An aspartate on a helix, with a pair of methionines just one turn away, marks the site addressed here. The target is a phosphopantetheine-binding protein from Corynebacterium, possibly a single domain of it, and the binder is an antibody Fv. All structures are computed, and the effects on binding are judged from a model of the interface, with nothing measured.

Target: MTAQRDRVAEFVCEILYIDDEDLIDGDDTDLREFGLDSVRFMMLLDALELTGEEGVVQRIFAVPTIRTLVEETCRR

Starting design: VH: QVQLQQSRAELARPGASVKMSCKASGYISPYARFQWVKQRPGQALEWIGYIYPDDGSTKNNQKFKDKATLTADKSSSTAYMQLSSLTSDDSAVYYCARRSPLSDYWGQGTTLTVSS VL: DIVLTQSPAILSVTPGDSVSLSCRASQSVLLVLHWYQQRSHESPRLLITYATLRFSGIPSRFSGNGSGTDFTLNINSVETEDFGMYFCQQTFQLPITFGGGTKLEIK

Predicted starting complex, target first:
Amino acid sequence: MTAQRDRVAEFVCEILYIDDEDLIDGDDTDLREFGLDSVRFMMLLDALELTGEEGVVQRIFAVPTIRTLVEETCRR
Amino acid sequence: QVQLQQSRAELARPGASVKMSCKASGYISPYARFQWVKQRPGQALEWIGYIYPDDGSTKNNQKFKDKATLTADKSSSTAYMQLSSLTSDDSAVYYCARRSPLSDYWGQGTTLTVSS
Amino acid sequence: DIVLTQSPAILSVTPGDSVSLSCRASQSVLLVLHWYQQRSHESPRLLITYATLRFSGIPSRFSGNGSGTDFTLNINSVETEDFGMYFCQQTFQLPITFGGGTKLEIK
Repeated sequence: MTAQRDRVAEFVCEILYIDDEDLIDGDDTDLREFGLDSVRFMMLLDALELTGEEGVVQRIFAVPTIRTLVEETCRR
Repeated sequence: QVQLQQSRAELARPGASVKMSCKASGYISPYARFQWVKQRPGQALEWIGYIYPDDGSTKNNQKFKDKATLTADKSSSTAYMQLSSLTSDDSAVYYCARRSPLSDYWGQGTTLTVSS
Repeated sequence: DIVLTQSPAILSVTPGDSVSLSCRASQSVLLVLHWYQQRSHESPRLLITYATLRFSGIPSRFSGNGSGTDFTLNINSVETEDFGMYFCQQTFQLPITFGGGTKLEIK
């Protein structure tokens, strides 16, 4: 899952205008702290192909971290 | 500056196959994907599919499953689309595009004419 | 497949007019709807992404709104360079689909 984590991290950093060093809690960093509004949230899910299923969207919304995103991309 | 250069126009007979190319120049994230889109004259765009050049994985519109085959050469930043068993319905302009969350680059299009 | 229905099919205006173009989805796409411009003999150009976000380099006279199933592209004070085709696109669910387009033409 390292390749998926790297892909997720690149999209997160691109969308939120941050560097990997800004993720002080690593993959458990709460992405809402970097201006993750509804538009940016949907942009991220769309880029990762995690839209189309409401349950996936809801699980990520509850815990918006790289770890959750990676887990959901691997589950699909 | 990112540019997508598509291969030149094609003329083909029914039943033949053609292979088009799309070469990216300039920096594009390795996680950006190549998309392919069909447009018949005066009509809407149809999504064919996309390919991730880093691992060669694809997502394809079921409508084009037996029509279009997508491949990529990571080292040359080039994507390919092969169209098989051509019919007059395949006559169109075919666009490639590279999309990431904050970027959207389109090629100039390749015109395919299928005539008997 | 998610069907995007655009209206009107043709919109005839004079430069300086303000217009709104409609896109309706057959089911909710949340905010995952994009607007493209295509001038005659050109490749598509992304104007608005994720319903409301103006893409880099796009003039402020273009704006978008909507969510779910009903979306609008607004063009304030149409300029001569704005005439052409406008397509909406959803990327919420595969297959990616486009609307049939609205032609913006000079009256």

Numbering runs sequentially along each chain, without an antibody numbering scheme. Binder residues are marked VH or VL, and their contact partners belong to the target.

## Round 1: VL Leu31Ile

VL Leu31Ile, in CDR-L1, scores above the starting design and is carried forward. The leucine lies against target Ser38, Val39 and Met42. Isoleucine keeps only the latter two, and neighbouring VL Val32 loses Met42. Fewer contacts do not explain a gain, though a stiffer, beta-branched side chain may suit this hydrophobic patch.

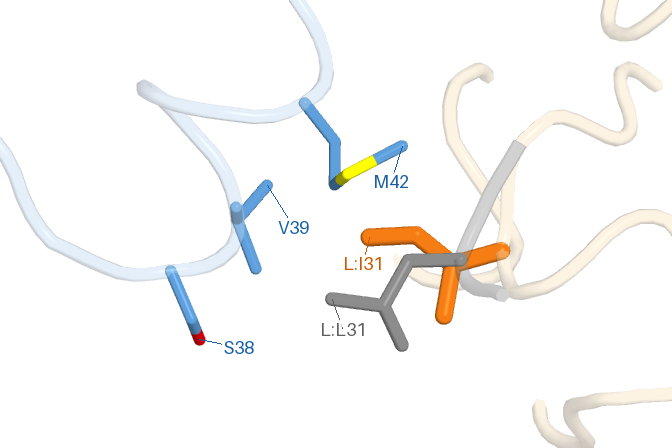
VL Leu31Ile beside target Ser38, Val39 and Met42, with the old side chain gray, the new one orange and target residues blue. Each close-up shows one of several predicted models, with close polar atoms joined by dashes; the discussion ignores those that don't recur across predictions.

## Round 2: VH Ser103Ile / VL Leu53Gln

Together, VH Ser103Ile / VL Leu53Gln score about level with the best design so far, and neither is kept. VH position 103, in CDR-H3, only grazes target Glu14 with either side chain. In CDR-L2, glutamine rests on Val39 as leucine did, while VH Leu102 loses Met43. Both positions look tolerant, although opposing effects could cancel.

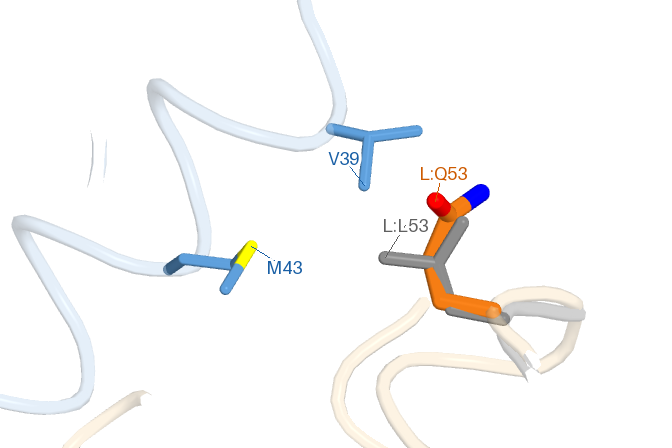
VL Leu53Gln with target Val39 and Met43.

## Round 3: VL Phe92His

VL Phe92His, in CDR-L3, makes little predicted difference and is set aside. Phenylalanine packs against target loop residue Thr51 and forms a backbone hydrogen bond to it, whereas histidine hardly reaches it. Elsewhere, contacts with Ile15 and Met43 appear, while VH Tyr50 stops packing on Glu49 and VH Asp54 and Asp55 lose their salt bridges to Arg7. These shifts may offset one another.

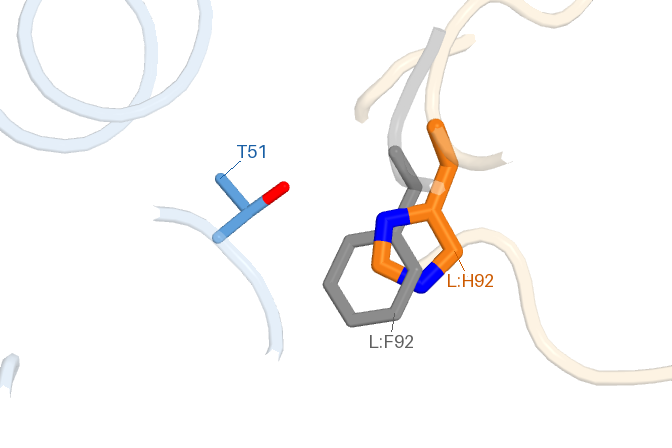
VL Phe92His next to target Thr51.

## Round 4: VL Ile31Val / Tyr50Gly

The pair VL Ile31Val / Tyr50Gly is expected to hurt binding and is dropped. Valine holds target Met42 but loses Val39. In CDR-L2, tyrosine packs against Met43 and Asp46 and hydrogen-bonds to the aspartate, while glycine only brushes Val39 and Met43. A few contacts form elsewhere and others break. Trimming both side chains probably leaves the hydrophobic patch underfilled, but neither mutation can be blamed alone.

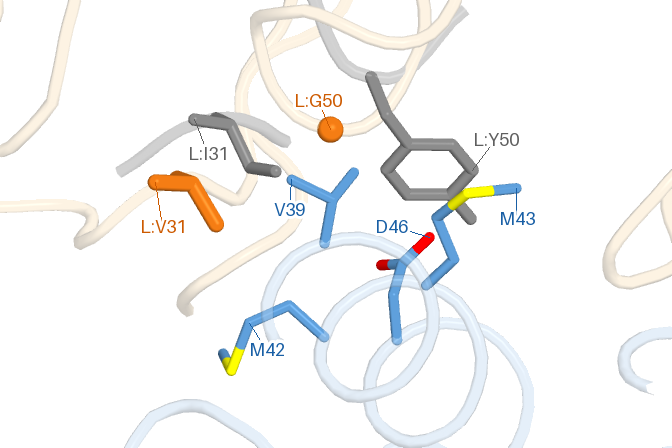
VL Ile31Val / Tyr50Gly facing target Val39, Met42, Met43 and Asp46.

## Round 5: VH Pro101Val

With VH Pro101Val, the design scores below the best so far, so proline stays. This CDR-H3 residue nestles among target Phe11, Glu14, Ile15 and Ala47. Valine keeps the first three and trades Ala47 for Met43. Since the packing is similar, the cost may come from losing the ring that constrains the loop's backbone.

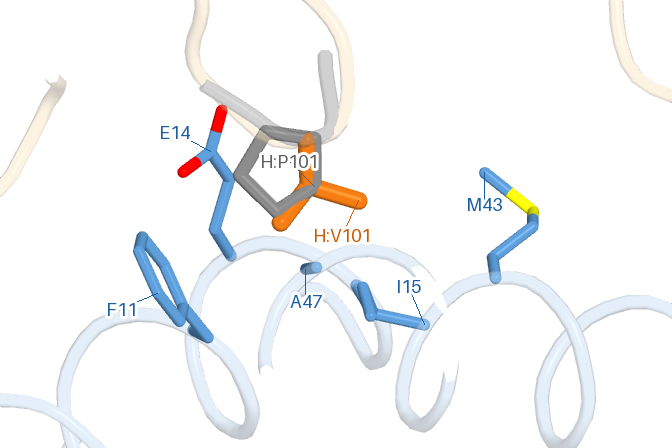
VH Pro101Val among target Phe11, Glu14, Ile15, Met43 and Ala47.

## Round 6: VH Pro30Ile

VH Pro30Ile leaves the prediction essentially unchanged and is not adopted. Neither side chain at this CDR-H1 position makes lasting contact with the target. The salt bridges from VH Asp54 and Asp55 to Arg7 disappear again without evident cost, which suggests that they contribute little.

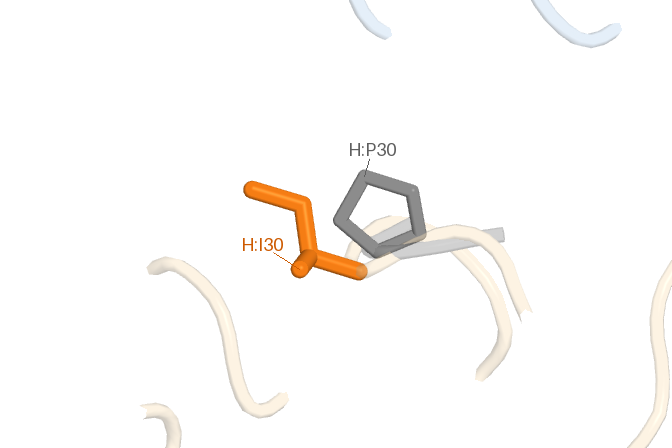
VH Pro30Ile, with no target residue near enough to be drawn.

## Round 7: VL Phe92Thr

VL Phe92Thr scores on a par with the best design so far, which retains phenylalanine. Threonine preserves the backbone hydrogen bond to target Thr51 but gives up the packing. Taken with the histidine variant, this suggests that the phenyl ring is dispensable.

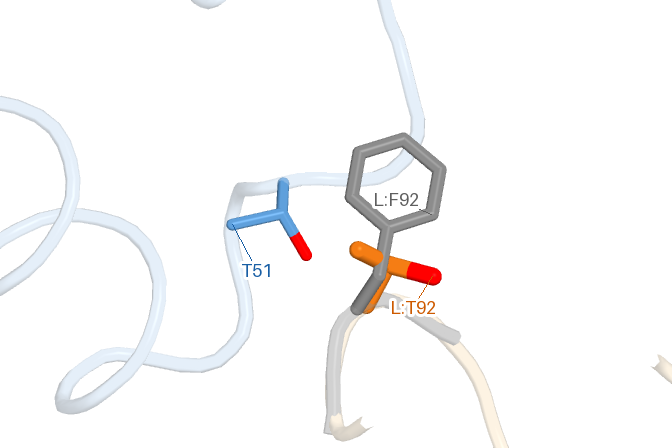
VL Phe92Thr next to target Thr51.

## Round 8: VL Tyr50Trp

VL Tyr50Trp is expected to hurt binding severely and is discarded. Tyrosine sits against target Met43 and Asp46, but with tryptophan the complex cannot be modelled reliably, so its contacts are unknown. The larger double ring may simply not fit against this helix.

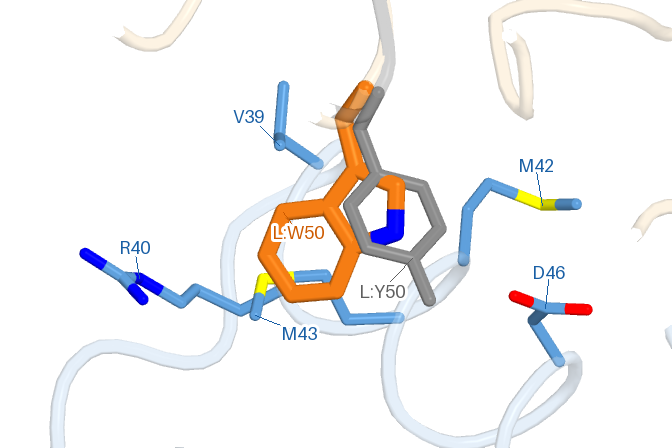
VL Tyr50Trp laid onto the earlier design's pose, near target Val39, Arg40, Met42, Met43 and Asp46.

## Round 9: VH Asp55Arg

VH Asp55Arg, in CDR-H2, scores far below the best design so far and is also discarded. The aspartate forms a salt bridge with target Arg7, while the arginine variant has no trustworthy binding orientation. That bridge has vanished at little cost in earlier rounds, so the likelier problem is a bulky positive side chain facing another arginine.

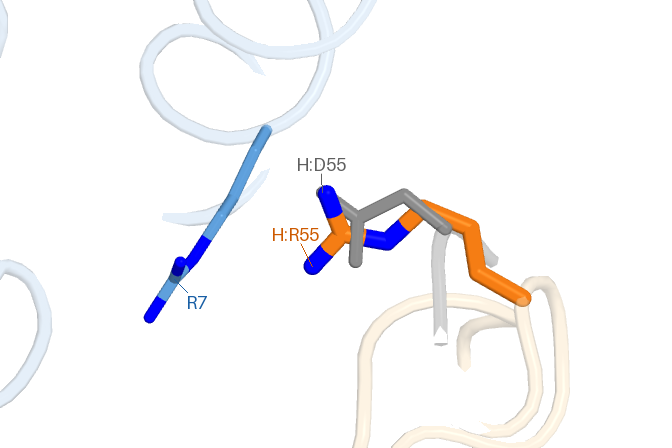
VH Asp55Arg with target Arg7.

## Round 10: VH Ser57Asp / Ser100Thr

VH Ser57Asp / Ser100Thr is expected to help, and both mutations are kept. In CDR-H2, serine only skims target Arg7, and aspartate makes no persistent contact. In CDR-H3, threonine preserves serine's hydrogen bond to Glu14. The contacts leave the gain unexplained. Longer-range attraction to Arg7 or a steadier CDR-H3 could contribute, but the two mutations are not tested separately.

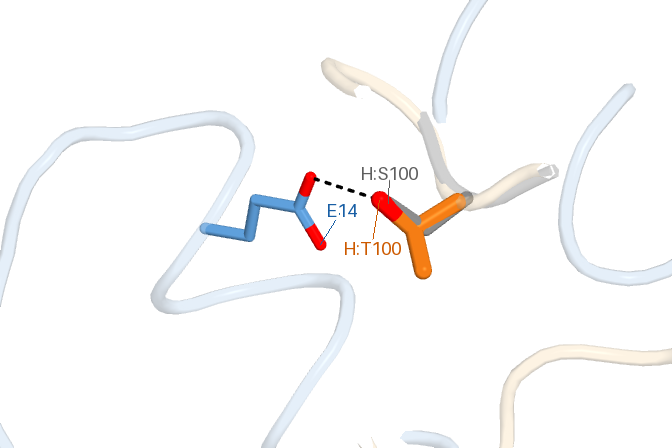
VH Ser100Thr with target Glu14.

## Round 11: VL Ile31Lys

VL Ile31Lys scores below the best design so far, and isoleucine remains. Where isoleucine covers target Val39 and Met42, lysine scarcely meets Val39 and leaves Met42, which VL Val32 picks up. A flexible, charged side chain is probably a poor match for this nonpolar surface.

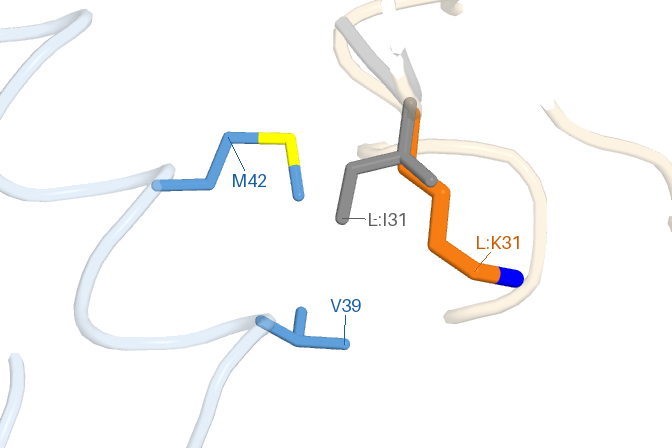
VL Ile31Lys beside target Val39 and Met42.

## Round 12: VL Tyr50Val

VL Tyr50Val scores above the best design so far and takes its place. Valine keeps target Met43 but gives up tyrosine's packing and hydrogen bond with Asp46. VH Arg33 gains packing on Glu49, VH Thr100 on Phe11 and VH Pro101 on Ala47, while VH Leu102 loses Met43 and VL Leu30 loses Met42. A compact side chain may let VH settle closer while still covering Met43, which glycine hardly reaches.

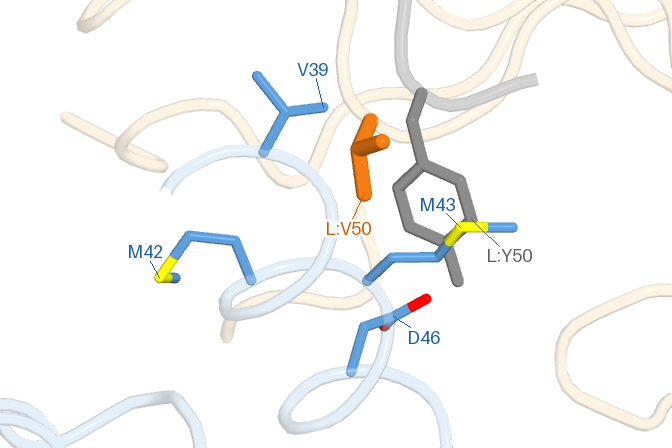
VL Tyr50Val facing target Val39, Met42, Met43 and Asp46.

## Round 13: VH Tyr31Arg / Tyr52Phe

VH Tyr31Arg / Tyr52Phe is expected neither to help nor to hurt, and both tyrosines stay. In CDR-H1, arginine keeps the packing on target Asp6, Arg7, Glu10 and Phe11 and adds salt bridges to both acids. In CDR-H2, phenylalanine still lies against Arg7 and Glu49 but lacks the hydroxyl that hydrogen-bonds to them. Other VH residues gain hydrogen bonds to Gln4, Arg76 and the Asp46 backbone. The polar gains and losses may roughly balance.

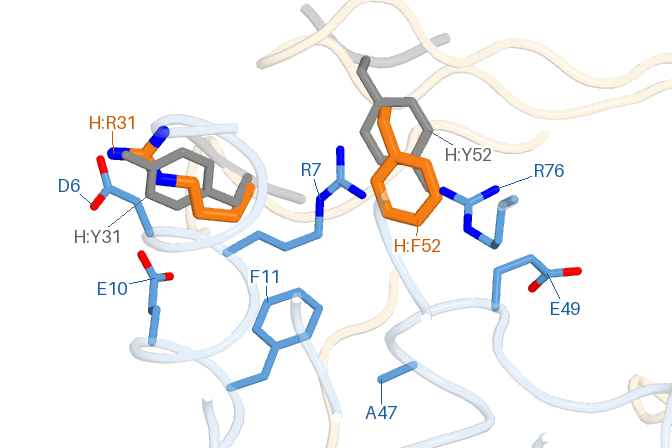
VH Tyr31Arg / Tyr52Phe among target Asp6, Arg7, Glu10, Phe11, Ala47, Glu49 and Arg76.

## Round 14: VH Arg33Lys / VL Leu53Val

Combining VH Arg33Lys / VL Leu53Val is expected to help, and both are carried forward. In CDR-H1, arginine packs and forms a salt bridge with target Glu49 but also comes close to the like-charged Arg7. Lysine keeps the Glu49 interactions without that close approach. VL position 53, now resting on Met43, holds that contact as valine. Relief of repulsion is a plausible cause, though the credit belongs to the pair.

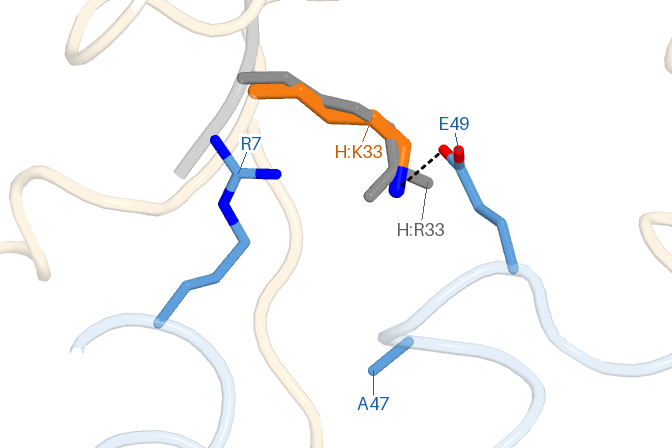
VH Arg33Lys with target Arg7, Ala47 and Glu49.

## Round 15: VL Val50Tyr

Restoring the original residue with VL Val50Tyr scores below the best design so far, so valine is retained. Tyrosine keeps target Met43 and recovers its packing and hydrogen bond with Asp46, while CDR-L1 gains contacts with Val39 and Met42. However, VH Tyr27 loses a hydrogen bond to Glu10, and VH Lys33 and Thr100 stop packing on Glu49 and Phe11. This largely mirrors round 12 and supports the inference that bulk here compromises the fit of VH.

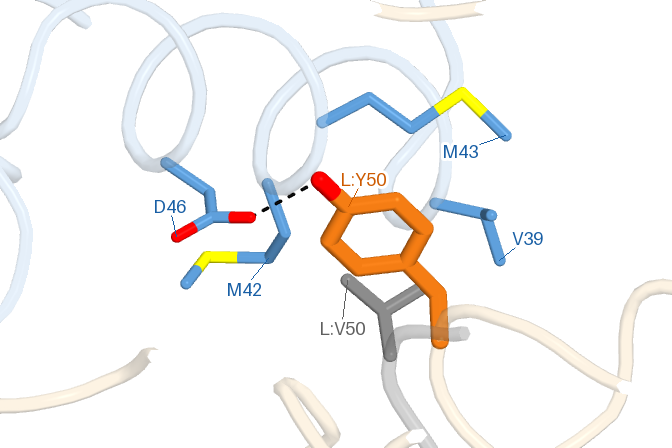
VL Val50Tyr facing target Val39, Met42, Met43 and Asp46.

## What the target favors

The best design overall comes from round 14 and scores far above the start, with a confidently predicted interface. It carries VH Arg33Lys / Ser57Asp / Ser100Thr and VL Leu31Ile / Tyr50Val / Leu53Val.

Final design: VH: QVQLQQSRAELARPGASVKMSCKASGYISPYAKFQWVKQRPGQALEWIGYIYPDDGDTKNNQKFKDKATLTADKSSSTAYMQLSSLTSDDSAVYYCARRTPLSDYWGQGTTLTVSS VL: DIVLTQSPAILSVTPGDSVSLSCRASQSVLIVLHWYQQRSHESPRLLITVATVRFSGIPSRFSGNGSGTDFTLNINSVETEDFGMYFCQQTFQLPITFGGGTKLEIK

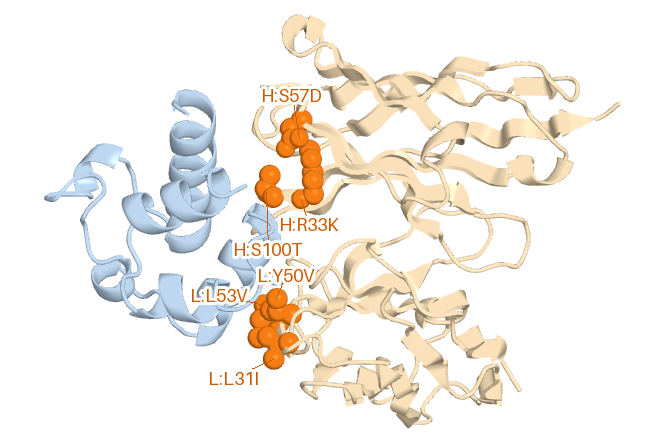
The whole final complex, with the target pale blue, the binder pale orange and side chains that differ from the start as orange spheres.

Over target Met42 and Met43, the predictions favor compact, branched hydrophobic side chains: isoleucine at VL 31 and valine at VL 50, accompanied by valine at VL 53. Target Asp46 finds polar partners in VH Arg99, VL His34 and VL Thr91, and does not appear to need a tyrosine at VL 50.

CDR-H3 covers target Phe11, Glu14 and Ile15, with proline preferred at VH 101, a small hydroxyl side chain at VH 100 bonding to Glu14, and VH Leu102 reaching Tyr17. VH Tyr31 lies along the first helix. Target Glu49 pairs with VH Lys33 and accepts hydrogen bonds from VH Tyr50 and Tyr52, while nearby Arg7 faces VH Asp54 and Asp55.

VH 30 and VL 92 tolerate the substitutions tried. The predictions argue against positive charge close to target Arg7, especially at VH 55, and against lysine at VL 31, large aromatics at VL 50, and shrinking VL 31 and VL 50 together to valine and glycine.